The target is a MoaD/ThiS family protein from Bacillota, or possibly one domain of it. The binder is a 94-residue helical miniprotein.

Target sequence: MITVKIFGTFRLDSGLKQMQADVKTAKELYPLIMDEVKRIDPNTKLTIKDVKGCILSRGGKQISPSTRLDDGDVICLVPAVAGG

Starting binder: SEAGYEALKEFAYVLYLSRTSNPPLREVIKKFNSSEFFRKLEKGELSAEEIKDKLLDYKRDLERLVEEHPKESREARVRIEEIDETLEEFDRAQ

The target's site combines a nonpolar patch (Phe7, Cys76, Val78), a short helix bearing Arg11, Leu12 and Asp13, and the tail from Pro79 to Gly84. The binder meets it mainly through helices 1 and 5, and all mutations are in the binder. Every structure and outcome here is a computed prediction, with no measurement behind it.

## Step 1: position 19

Should I expect p.Arg19Glu to leave binding intact, or change it?

Result: Predicted binding stays about the same, and the starting design remains the running best. In the loop after helix 1, arginine rests against target Val81, which glutamate only grazes. Neither that contact nor the positive charge seems essential.

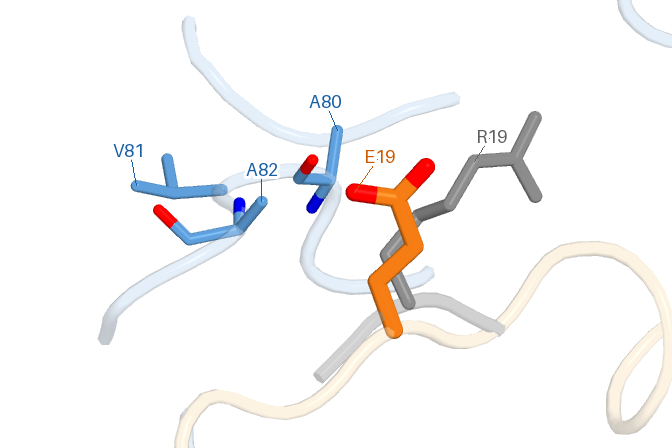
p.Arg19Glu beside target Ala80, Val81 and Ala82, with the old side chain gray, the new one orange and target residues blue. Dashes in these pictures mark polar contacts in a single prediction; the description keeps to bonds found in a majority of the models.

## Step 2: position 82

What would you expect if p.Glu82Lys were applied?

Result: Expect far weaker predicted binding; the mutation is dropped. Glu82, in helix 5, lies against target Phe7 and hydrogen-bonds to the backbone of target Gly8. With lysine, the binder cannot be placed reliably. Its amine cannot accept a hydrogen bond as a carboxylate does, which may explain the loss.

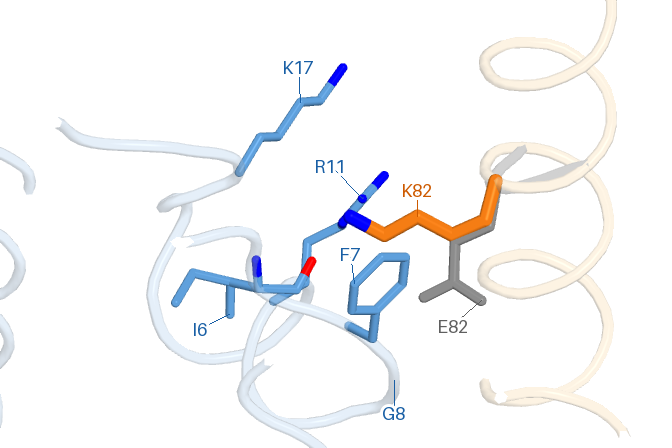
p.Glu82Lys, laid onto the earlier design's pose, near target Phe7, Gly8 and Arg11.

## Step 3: position 11

Does p.Phe11Trp do anything to binding?

Result: Yes, it weakens predicted binding and is dropped. Phe11, in helix 1, sits against target Phe7, whereas tryptophan finds no lasting contact. The larger ring may fit this space poorly.

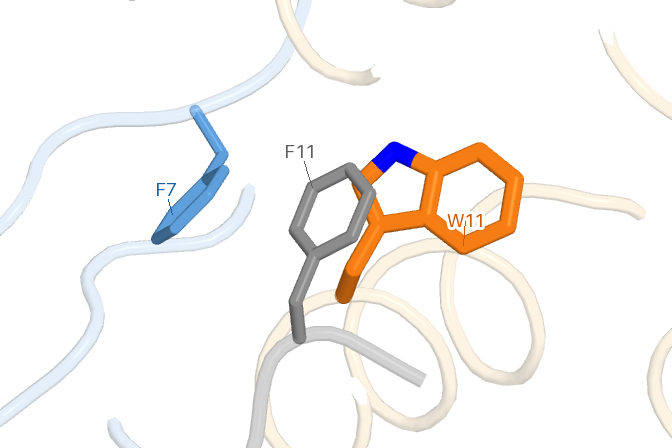
p.Phe11Trp beside target Phe7.

## Step 4: positions 10, 11, 17 and 89

Should p.Glu10Gln, p.Phe11Asn, p.Leu17Phe and p.Glu89Ile go forward together?

Result: No; they undermine predicted binding. In helix 1, Gln10 still touches target Cys76 and Phe17 settles against target Ile55, but polar Asn11 only brushes target Phe7. In helix 5, Ile89 forfeits a salt bridge to target Lys5.

The pose shifts: binder Tyr13 and Glu81 gain contacts, while binder Val14 leaves target Cys76. No single mutation can be blamed.

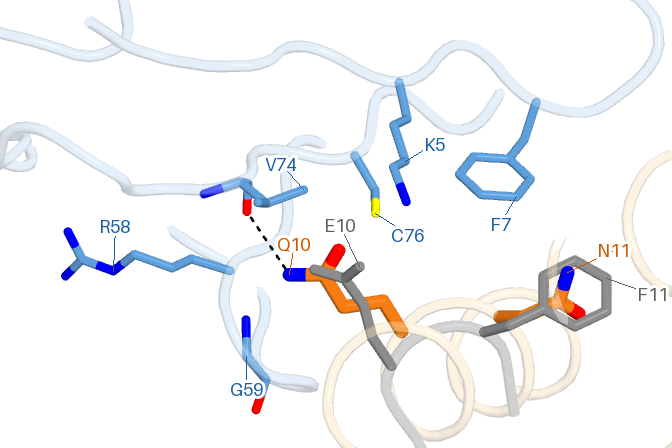
p.Glu10Gln and p.Phe11Asn near target Lys5, Phe7 and Cys76.

## Step 5: position 78

Should p.Val78Thr be avoided?

Result: Yes, predicted binding drops. This helix 5 valine nestles against target Gly8, while threonine only skims target Gly8, Arg11 and Leu12. The two are similar in shape, so exchanging a methyl for a hydroxyl probably spoils a nonpolar fit.

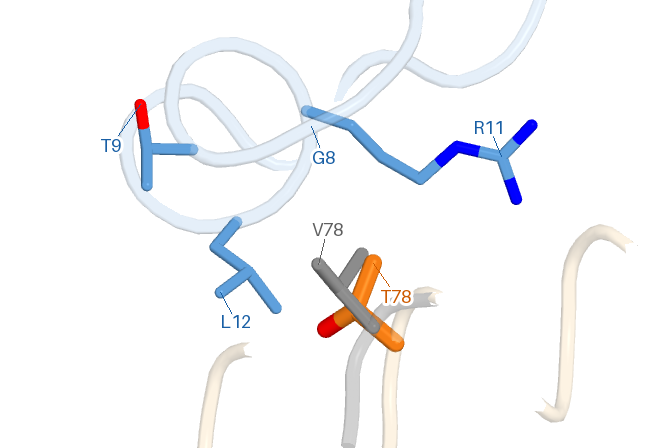
p.Val78Thr near target Gly8, Arg11 and Leu12.

## Step 6: positions 74 and 75

Is binding gained or reduced with p.Arg74Tyr and p.Glu75His?

Result: Reduced, in the prediction, so the pair is dropped. In helix 5, Arg74 lies along target Leu12 and salt-bridges to target Asp13, and Glu75 touches target Thr9. The variant has no dependable placement. Losing the bridge may contribute, but the two effects cannot be separated.

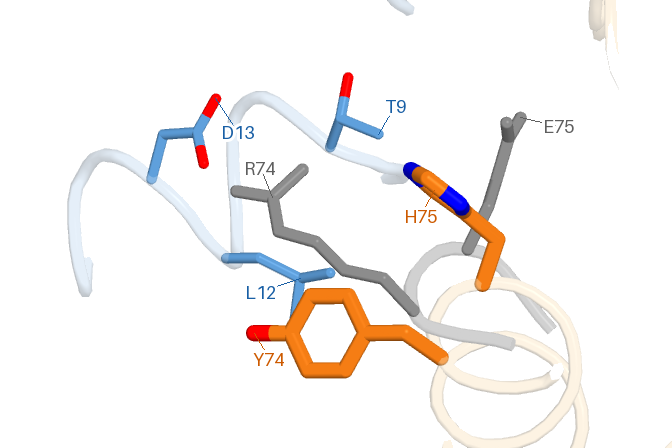
p.Arg74Tyr and p.Glu75His near target Thr9, Leu12 and Asp13.

## Step 7: position 16

Should I expect p.Tyr16Lys to preserve binding, or change it?

Result: Change it, for the better, by prediction; this becomes the running best. Neither side chain at this helix 1 position holds a contact with the target. Binder Glu10 newly touches target Gly59, but the contacts do not clearly explain the gain.

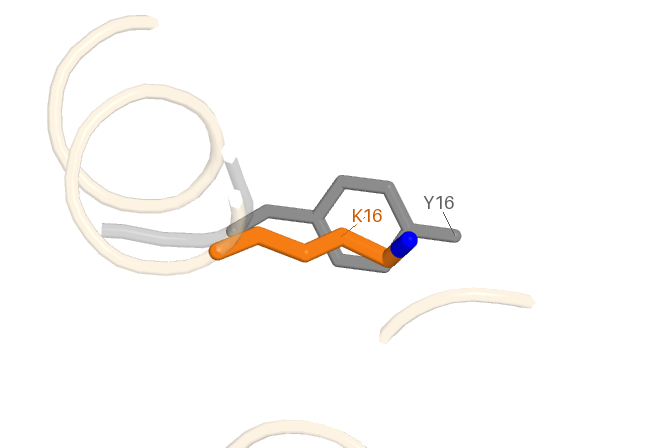
p.Tyr16Lys, with no target residue close enough to draw.

## Step 8: position 85

What would you expect from p.Glu85Tyr?

Result: Expect weaker predicted binding; the mutation is dropped. Glu85, in helix 5, salt-bridges to target Arg11 and Lys17. Uncharged tyrosine hardly reaches either, suggesting that this positive patch needs an acid. Binder Glu10 and Glu75 also lose contacts.

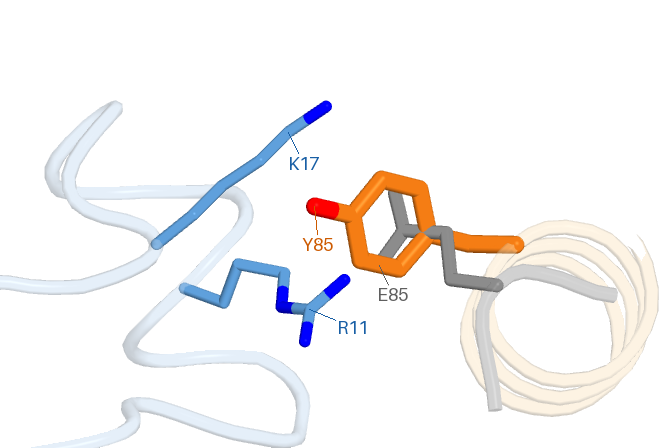
p.Glu85Tyr beside target Arg11 and Lys17.

## Step 9: positions 13 and 19

Do p.Tyr13Thr and p.Arg19Met do anything to binding?

Result: Yes, they weaken predicted binding and are dropped. Thr13, in helix 1, touches target Gly60 as tyrosine did. In the loop, Met19 leans on target Val81, where arginine now only grazed the tail. These contacts do not account for the decline.

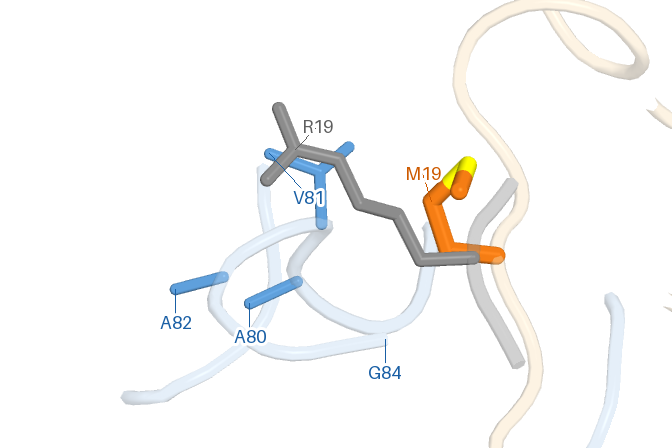
p.Arg19Met near target Ala80, Val81, Ala82 and Gly84.

## Step 10: position 73

Should p.Ser73Ala go into affinity maturation?

Result: Optional; predicted binding is about the same, and the running best stands. Alanine generally suits helices, but neither residue at this helix 5 position keeps hold of the target.

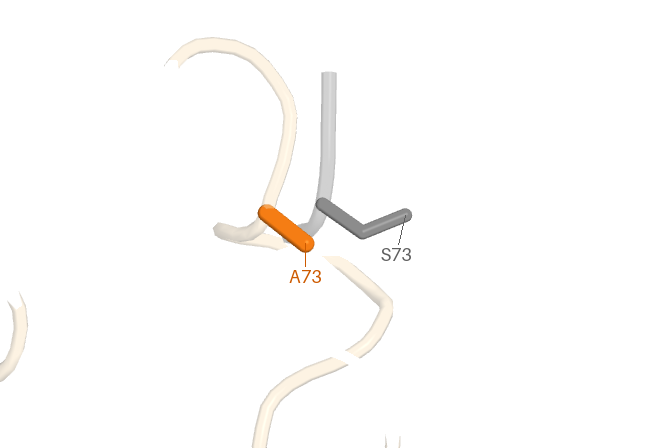
p.Ser73Ala, with no target residue near enough to show.

## Step 11: positions 11, 19, 65 and 73

Should the combination of p.Phe11Leu, p.Arg19Lys, p.Leu65Phe and p.Ser73Ala be avoided?

Result: No, it boosts predicted binding, and all four join the running best. Leu11 meets target Phe7 more lightly than phenylalanine did, while Lys19 rests on target Val81. Phe65, in helix 4, and Ala73 make no persistent target contact.

Binder Glu10 trades target Gly59 for a salt bridge with target Lys5, and binder Glu75 leaves target Thr9. The new bridge may help, but credit belongs to the group.

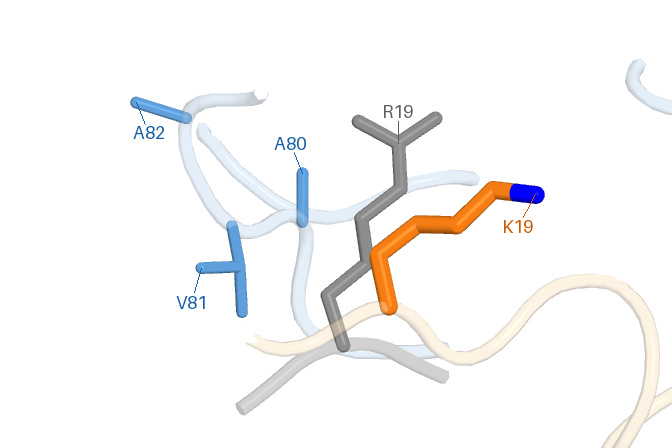
p.Arg19Lys beside target Ala80, Val81 and Ala82.

## Step 12: position 18

Is binding gained or reduced with p.Ser18Gln?

Result: Neither; predicted binding hardly moves, and serine stays. The longer glutamine reaches from the loop onto target Val78, which serine only brushed. Binder Glu81 also gains salt bridges to target Arg11 and Lys17, while binder Glu10 sits less snugly against target Lys5. Added contacts need not improve a design.

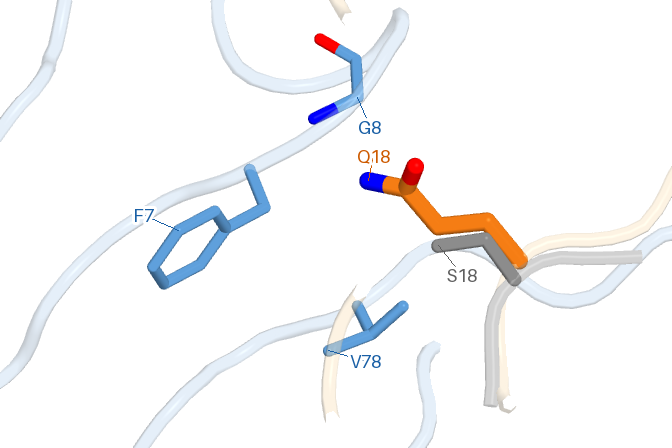
p.Ser18Gln near target Phe7, Gly8 and Val78.

## Step 13: positions 21 and 82

Should I expect p.Ser21Ile with p.Glu82Lys to leave binding intact, or change it?

Result: Change it, much for the worse, by prediction; both are dropped. In the loop, Ile21 makes fuller contact with target Val81 and now touches target Gly83. Lys82 still meets target Phe7, but loses the hydrogen bond to target Gly8 and brings positive charge near target Arg11.

Binder Val78 also leaves target Leu12, and binder Glu85 loses its bridge to target Lys17. Given step 2, Lys82 is the likely cause.

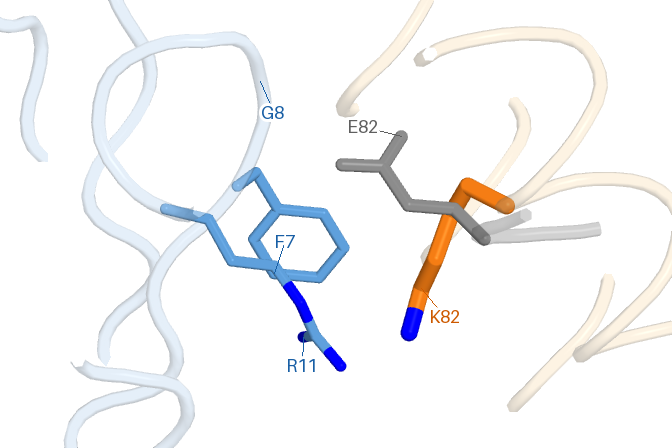
p.Glu82Lys near target Phe7, Gly8 and Arg11.

## Step 14: position 14

What would you expect if p.Val14Ile were applied?

Result: Expect roughly unchanged predicted binding; valine stays. Both side chains reach from helix 1 to target Phe7, Cys76 and Val78, so this nonpolar patch seems to tolerate an extra carbon. Binder Glu10 swings from target Lys5 and Cys76 back to target Gly59, and binder Glu75 regains target Thr9.

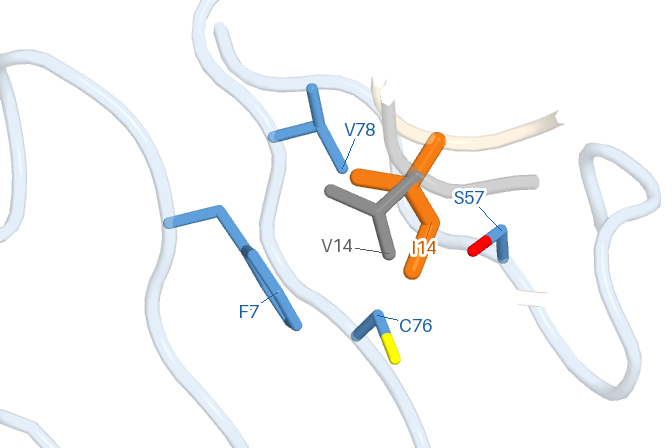
p.Val14Ile against target Phe7, Cys76 and Val78.

## Step 15: positions 19 and 74

Do p.Lys19Arg and p.Arg74Leu do anything to binding?

Result: Yes, they weaken predicted binding and are dropped. Arg19 touches target Val81 less than lysine did. Leu74 keeps target Leu12 but cannot bridge to target Asp13, and binder Val78 slips off target Leu12. As in step 6, the missing bridge is a plausible cause, though it is not tested alone.

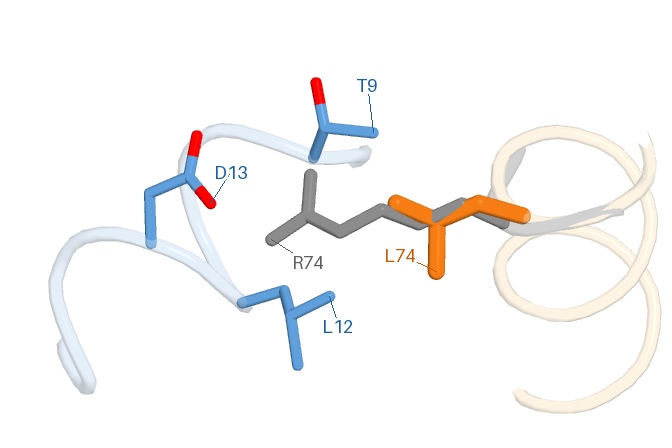
p.Arg74Leu near target Thr9, Leu12 and Asp13.

## Step 16: positions 33 and 87

Should p.Asn33Asp and p.Leu87Val go forward together?

Result: Yes; they improve predicted binding and enter the running best. Neither loop position 33 nor helix 5 position 87 engages the target, before or after. The contacts leave this gain unexplained.

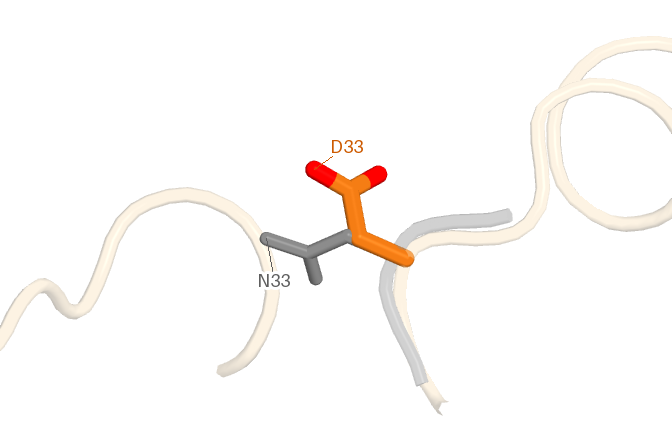
p.Asn33Asp, with no target residue within drawing range.

## Step 17: position 81

Should p.Glu81Asp be avoided?

Result: Not necessarily; it is predicted to be about neutral, though glutamate stays. This helix 5 residue only skims target Leu12, and the shorter aspartate loses even that. The contact appears dispensable.

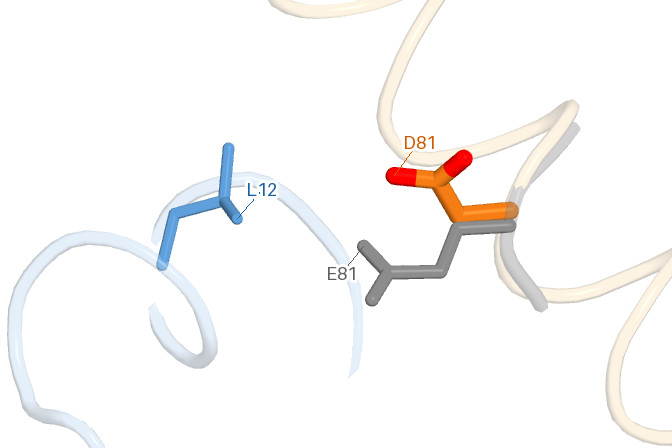
p.Glu81Asp near target Leu12.

## Step 18: position 75

Is binding gained or reduced with p.Glu75Asp?

Result: Gained, in the prediction, making this the running best. In helix 5, glutamate only grazed target Thr9, whereas aspartate sits against target Ala82. Binder Ser18 now hydrogen-bonds to the backbone of target Pro79, and the backbone of binder Lys19 pairs with target Ala80 and Ala82. The shorter side chain may let the target's tail settle along the binder's loop.

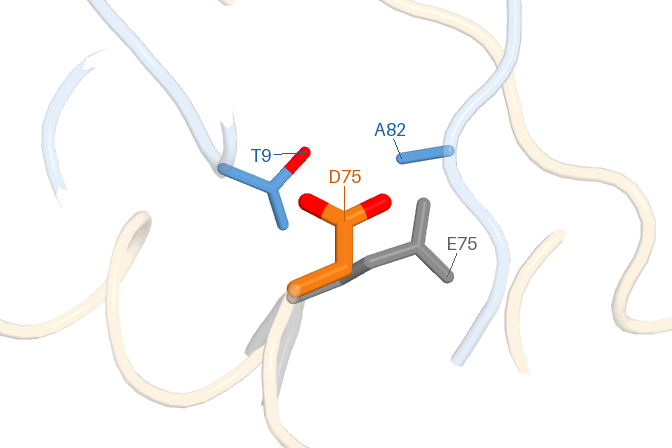
p.Glu75Asp near target Thr9 and Ala82.

## What the target wants

The overall best carries p.Phe11Leu, p.Tyr16Lys, p.Arg19Lys, p.Asn33Asp, p.Leu65Phe, p.Ser73Ala, p.Glu75Asp and p.Leu87Val. It is predicted to bind far better than the starting design, with a confidently modelled interface.

Final binder: SEAGYEALKELAYVLKLSKTSNPPLREVIKKFDSSEFFRKLEKGELSAEEIKDKLLDYKRDLERFVEEHPKEARDARVRIEEIDETVEEFDRAQ

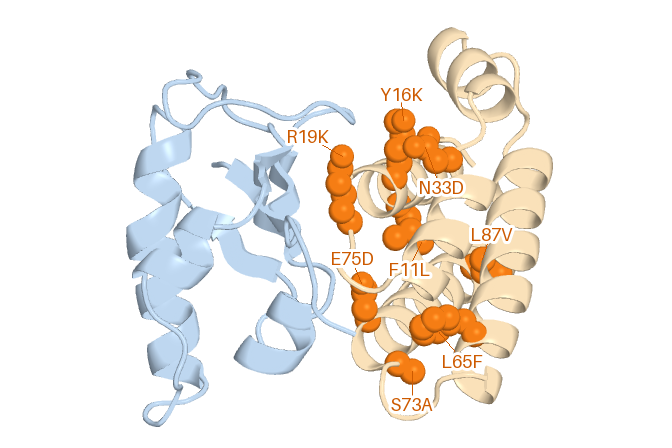
The whole final complex, with the target pale blue, the binder pale orange and side chains that differ from the start as orange spheres.

The predictions favor a nonpolar center. Binder position 11 suits leucine or phenylalanine against target Phe7, position 14 takes valine or isoleucine, and position 78 prefers valine to threonine beside target Gly8 and Leu12.

Around that center, they favor complementary polar groups. Binder Glu82 hydrogen-bonds to target Gly8, binder Glu85 pairs with target Arg11 and Lys17, and binder Arg74 pairs with target Asp13. Binder Glu10 and Glu42 add bridges to target Lys5 and Lys61, respectively, though neither is tested alone.

The target's tail is held largely through its backbone, by binder residues 18 to 21, Ala73 and Arg74, with the short Asp75 favored alongside.

Above all, the predictions argue against lysine at binder position 82. They also disfavor tryptophan at 11, threonine at 78, tyrosine at 85 and, less certainly, giving up the arginine at 74.